Q: How does a nanobody grip a site where greasy and aromatic strand residues lie among acidic side chains? It has to cover the former without stranding the latter away from water. The target is a DUF2283 domain-containing protein from Bacteroidota.

Target: MIEAVFISYKDGYFKFLFETGEEMVFEEVHPRALKQYDLKNDKSLIGKSFLVSFIEVIEDADEDFVIYRIESLKPL

Starting nanobody: DVQLVESGGGLVQPGGSLRLSCAASGFTLSSYNVGWFRQAPGKEREFIGSITSILGSIFYAVSEKGRFTISRDNSKNTLYLQMNSLRPEDTAVYYCAASLGGFRRKSIDYWGQGTLVTVSS

Modelled complex:
């Protein structure tokens, strides 16, 4: 897991700024994590830090080859 | 002025090896998720594998595991694909791509022009 700040949810993408200085967008967040942290609707989460883990998901669809999904979020 | 340029393609005999390069200019490759794809004539583009920006985690498509190795040299701003035990079925145009997220046709992906690999005796 790695520390990151939640930046935004926009156009179906979750953006985080990681402690290493890189930004990454995620196409999905595991339903359990979204139930605990409503990143889509709870604006108080913008700017909050989390320990983040994610996986790569290979898509068969013609439009999407590879997406990234957050598997867990833990509070700091 | 952002570019990805693949090189190292060519004609190789079955059982041979090739190393492809993907040089980035106009941006820092290590700030992006980067990956290799290929497209054989008459077929859809196929994912080979990728490296994430955050931890440098490497993922391979299941079908390509064991013969291909992806690596990155940040000092040269270059992504590599080492292909071993090549077969005629590996004949394709090979592409590299960069994205802050996943790789989708309509997203903010940067794609190279491709380099042709032909495996034939």

A: The structures and binding effects here are all computed, with none measured. Numbering runs sequentially along each chain. The binder's CDR2 sets I54 against target I2, F18, E22, M24 and F54. Its CDR3 makes backbone hydrogen bonds to target V25, E27, E63, F65 and V66, while framework residues gather around target F65.

Q: Does F59I+F103L improve binding?

A: No, predicted binding is neither better nor worse, so the start remains the working design. In CDR2, I59 keeps the contact with target E56 and adds target I58 and V66. In CDR3, L103 preserves the backbone bonds to target F65 and V66. An aromatic ring seems dispensable at both positions.

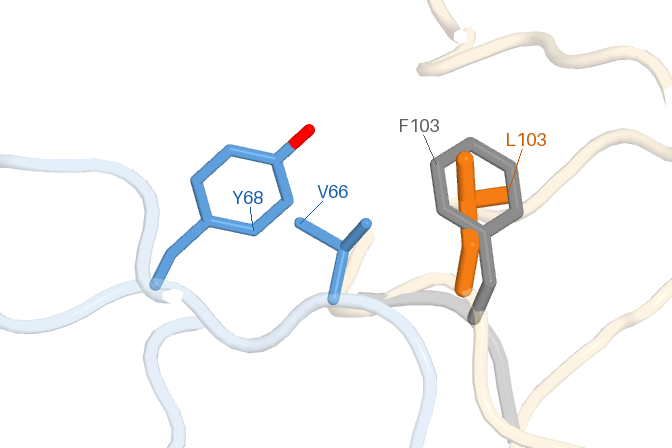
F103L is shown near target V66 and Y68, with the old side chain gray, the new one orange and target residues blue. Here and below, any dashes link polar atoms that lie close in one sampled model; some don't hold up in repeat predictions, and the text doesn't count them.

Q: Is F103N+R105K likely to be harmful?

A: Yes, likely very harmful. Binder F103 and R105 normally hold the target loop spanning D62 to F65, largely through backbone bonds. The variant cannot be placed reliably, so its contacts offer no explanation.

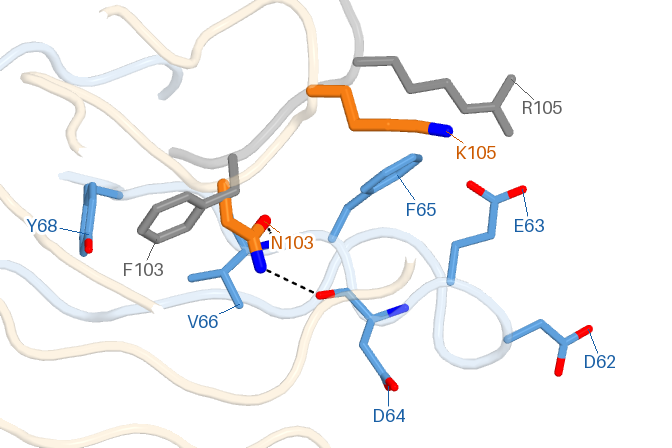
F103N+R105K is shown beside target D62 through V66 and Y68.

Q: Does F103S+R104W reduce binding?

A: Yes, predicted binding falls sharply. Serine removes a large hydrophobic group, and tryptophan cannot make R104's salt bridge to target D64. With the binding position uncertain, either change could be responsible.

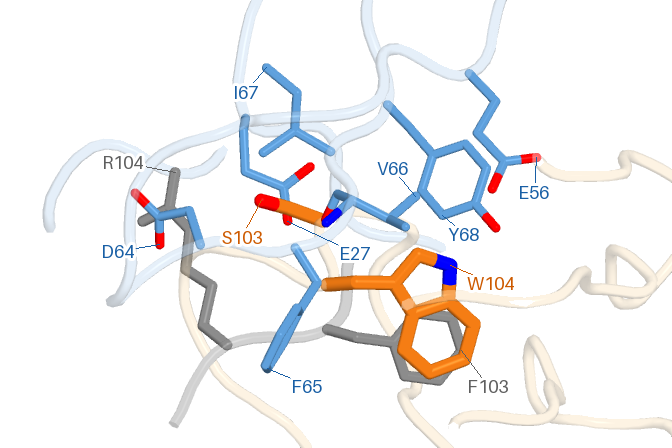
F103S+R104W is overlaid on the earlier pose near target E27, D64, F65 and V66.

Q: Is I58T+R104V a neutral change?

A: No, it is predicted to be beneficial and becomes the working design. Binder V104 still touches target D64, though the salt bridge is gone, so that charge pair appears unnecessary. Binder position 58, in CDR2, has no lasting contact before or after, but an indirect contribution remains possible.

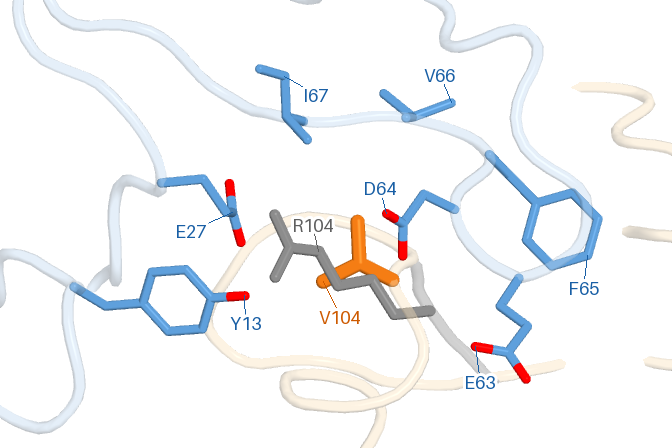
R104V is shown near target Y13, E27 and D64.

Q: Is T52I+V104T an improvement?

A: No, modelled binding is about level, and neither change is kept. In CDR2, I52 extends the contact with target Y68 to target M24 and F54, while binder N33 loses its own contact with that tyrosine. Binder T104, shaped much like valine, still meets target D64.

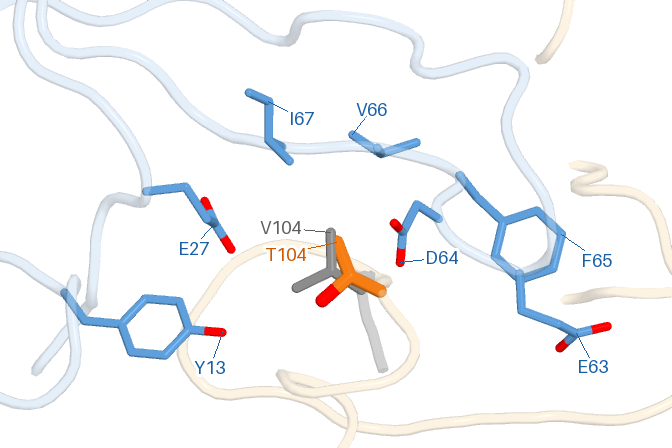
V104T is shown near target E27, E63 and D64.

Q: Is F59P+F103D likely to hurt?

A: Yes, a large loss is predicted, with no dependable arrangement of the complex. Proline replaces a ring lying against target E56 and I58 and may distort the binder's strand. Aspartate at 103 would bring negative charge near an acidic target loop. Both explanations are inferences.

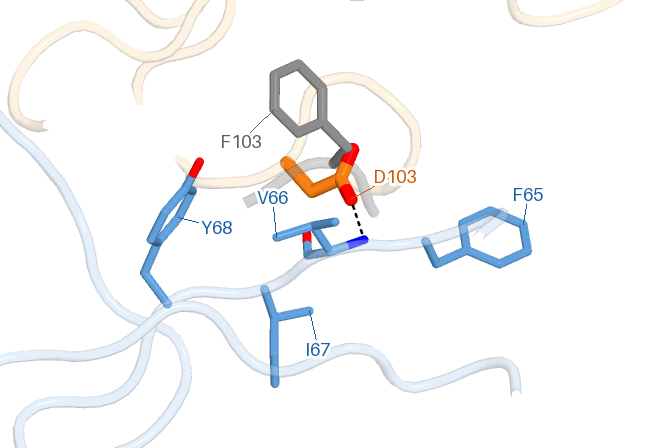
F103D is shown beside target F65 through Y68.

Q: Does I54W+R105Y weaken binding?

A: Yes, greatly, in the prediction, and the new contacts are uncertain. Tryptophan may be too bulky for I54's place against target I2, F18 and M24. Tyrosine also gives up the salt bridge that R105 makes to target E63 in the working design.

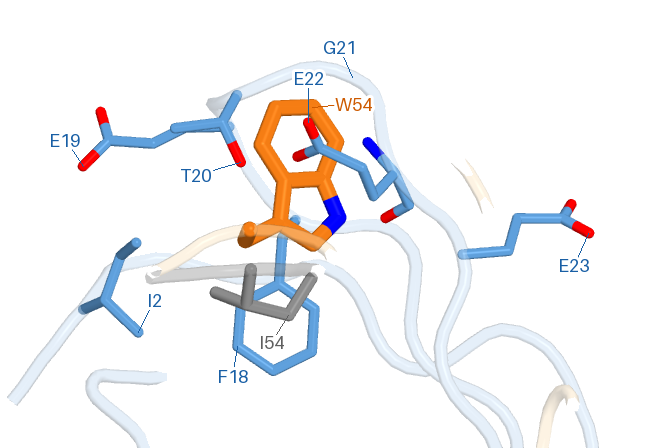
I54W is overlaid on the earlier pose near target I2, F18 and E22.

Q: Is S30Y+F103V+R105H neutral for binding?

A: No, it is predicted to be strongly detrimental. S30, in CDR1, only grazes target E22, whereas binder F103 and R105 bond to the target's backbone. That makes the CDR3 changes the likelier cause, though there is no trustworthy structure to confirm it.

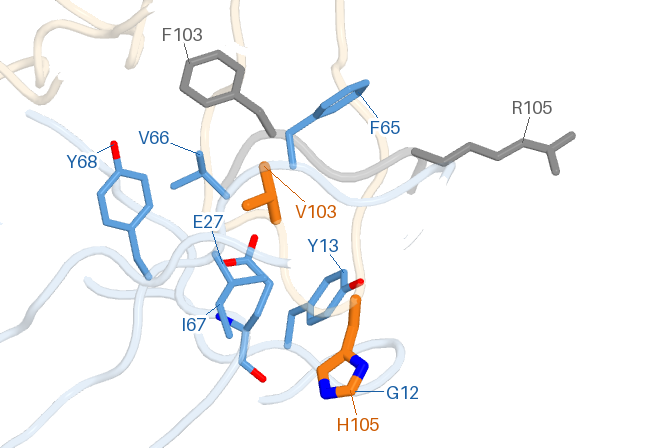
F103V+R105H is overlaid on the earlier pose near target Y13, E27, F65 and V66.

Q: Does L100G+V104R bind better?

A: No, it is a large predicted regression. In CDR3, G100 keeps the backbone bond to target V25, while R104 meets target Y13 and E27 in place of D64. Arginine occupies this position in the starting design, so suspicion leans toward glycine, which may loosen the loop.

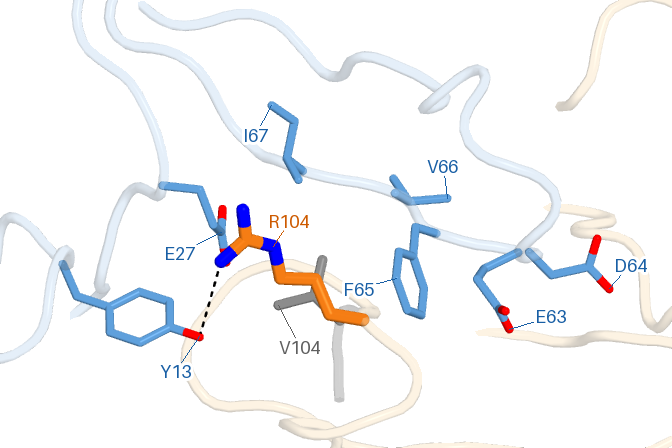
V104R is shown near target Y13, E27 and D64.

Q: Is S30T+T52N likely to be harmful?

A: No, likely beneficial, and both changes enter the working design. Where T52 simply rests against target Y68, N52 hydrogen-bonds to it and touches target F54, which binder L55 now also reaches. Binder T30 still only brushes target E22. The new bond is a plausible cause, although this round does not separate the changes.

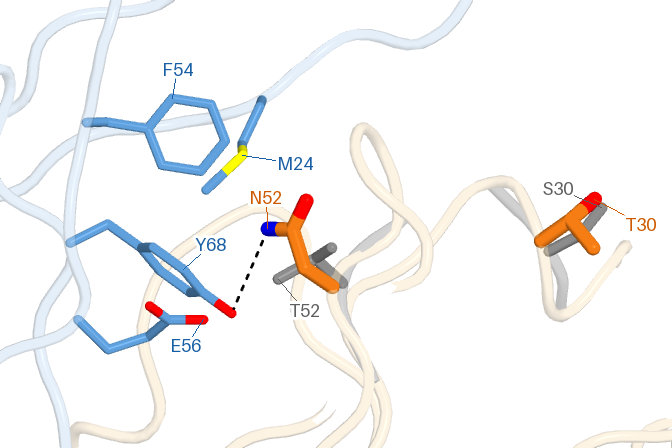
S30T+T52N is shown with target M24, F54, E56 and Y68.

Q: Does V104N+K106Y reduce binding?

A: Yes, computed binding drops steeply. Binder position 104 shifts from target E27 and D64 to F65, and Y106 loses the lysine's contact with target Y13. Backbone bonds from binder F103 to target F65 and binder R105 to target E63 also vanish, suggesting that CDR3 slips out of alignment.

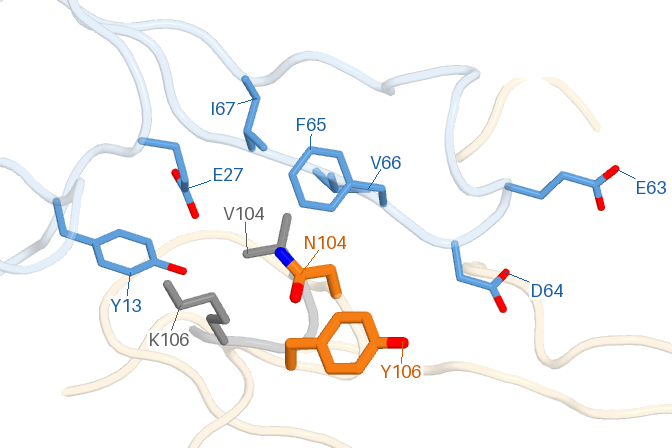
V104N+K106Y is shown near target Y13, E27, D64 and F65.

Q: Is L100I+K106R neutral?

A: Yes, it is predicted to be neutral, and the working design stays. Binder I100 keeps the backbone bond to target V25 and also nestles against it, while R106 adds a hydrogen bond to target Y13. These added contacts bring no evident gain.

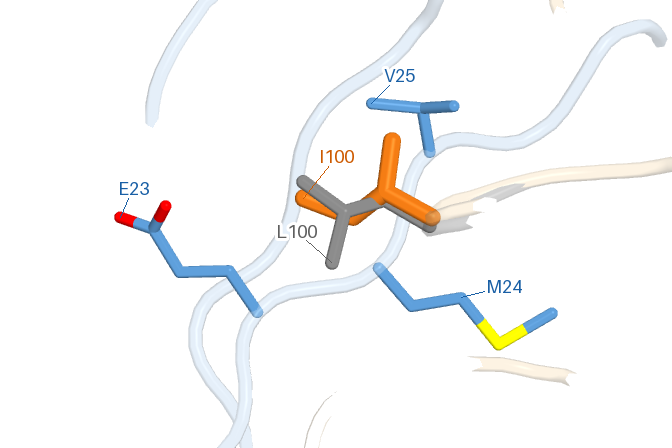
L100I is shown beside target E23, M24 and V25.

Q: Does N52I+L100G improve binding?

A: No, the prediction is much worse. Binder I52 trades the hydrogen bond to target Y68 for broader contact, including target M24 and E56, while G100 still bonds to target V25. Isoleucine at 52 is tolerated in an earlier round, whereas both G100 variants fare badly. Loop flexibility is again a suspect, perhaps compounded by the lost bond.

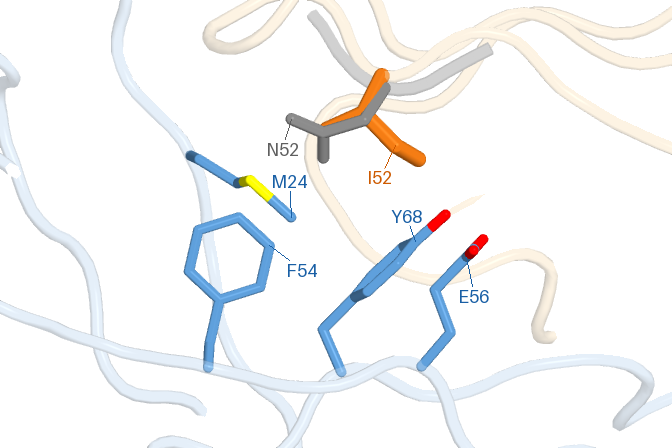
N52I is shown near target M24, F54, E56 and Y68.

Q: Is V34M+S107L+D109L likely to do harm?

A: No, it is expected to help, and it becomes the working design. In CDR3, L107 exchanges serine's hydrogen bond to target E27 for contact across target Y13, V25 and E27, as binder K106 leaves that tyrosine. Leucine plausibly covers this partly hydrophobic patch better. Binder positions 34 and 109 stay off the interface, but M34 might adjust the fold, and losing D109 might ease repulsion from the acidic target.

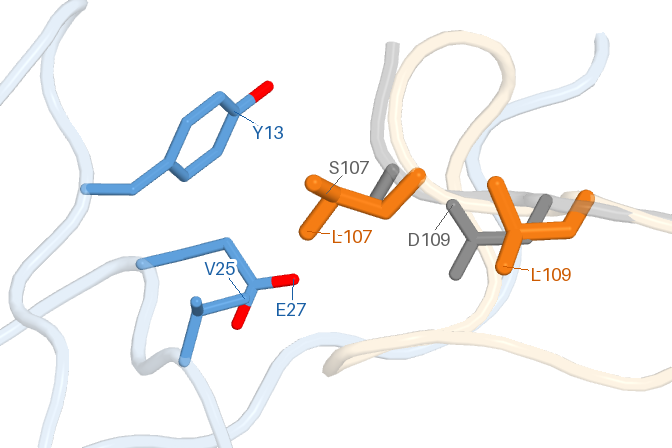
S107L+D109L is shown with target Y13, V25 and E27.

Q: Does I54M+G102V lower binding?

A: Yes, by a large predicted margin, and no reliable complex emerges. Methionine is more flexible than the isoleucine seated against target I2, F18 and M24. Valine may crowd the spot where binder G102's backbone bonds to target E27. The cause stays unresolved.

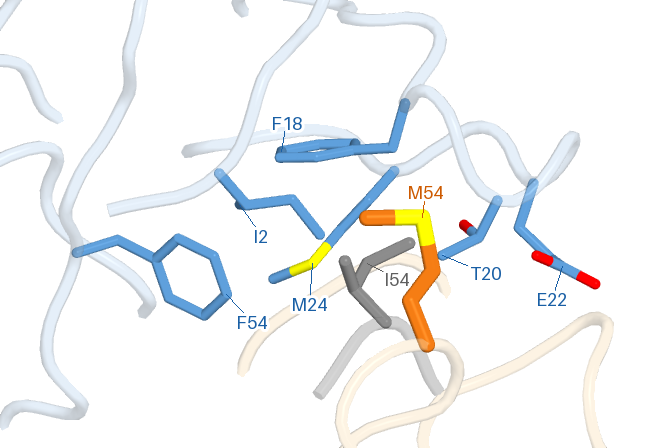
I54M is overlaid on the earlier pose near target I2, F18, E22 and M24.

Q: Is N52L+G102S a neutral change?

A: No, it is computed to be very detrimental. Binder L52 touches target F54 and Y68 without asparagine's hydrogen bond. Binder S102 bonds to target E27 and the backbone of target Y68, but binder N33, I54 and F103 lose packing against target Y68, M24 and F65, respectively. A side chain at 102 may push the surfaces out of fit.

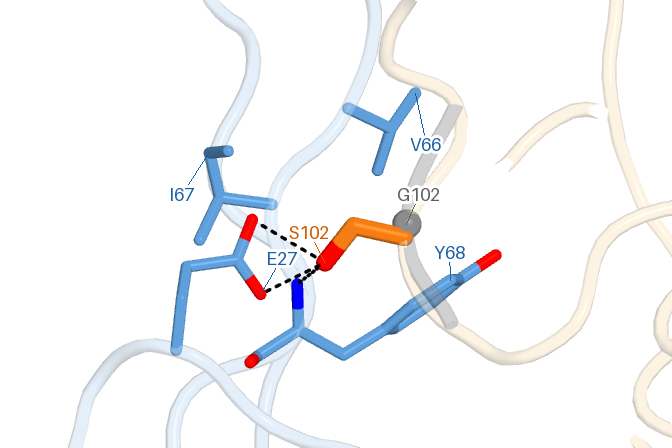
G102S is shown near target E27, V66, I67 and Y68.

Q: Which design comes out best?

A: The one carrying S30T+V34M+T52N+I58T+R104V+S107L+D109L. It is predicted to bind far better than the start, with a confidently modelled interface.

Its sequence: DVQLVESGGGLVQPGGSLRLSCAASGFTLTSYNMGWFRQAPGKEREFIGSINSILGSTFYAVSEKGRFTISRDNSKNTLYLQMNSLRPEDTAVYYCAASLGGFVRKLILYWGQGTLVTVSS

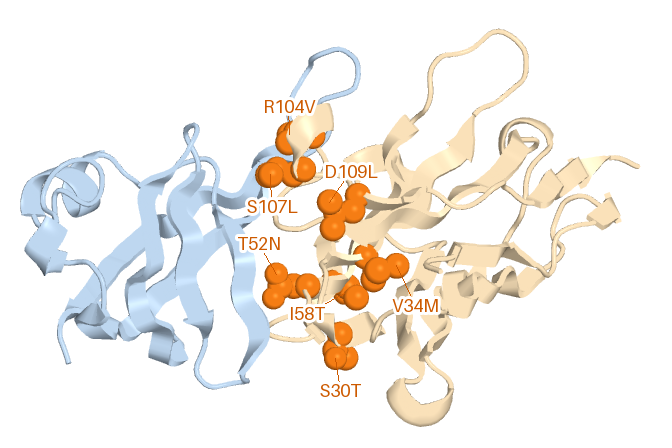
The whole final complex shows the target in pale blue and the binder in pale orange, with side chains that differ from the start as orange spheres.

Q: What does this target want from a binder?

A: The predictions favor a CDR3 whose backbone stays aligned with the target: binder L100 with target V25, G102 with target E27, F103 with target F65 and V66, and R105 with target E63. That goes with leucine or isoleucine at 100, glycine at 102, phenylalanine or leucine at 103, compact valine or threonine at 104, and arginine at 105.

They also favor hydrophobic cover from binder I54, L55 and L107, framework F37, R45 and F47 around target F65, and asparagine at 52 to bond with target Y68.

They disfavor variants with small or polar residues at binder 103, glycine at 100, a side chain at 102, replacements for I54 or R105, or V104N+K106Y. Since every round combines changes, these preferences at single positions remain inferences.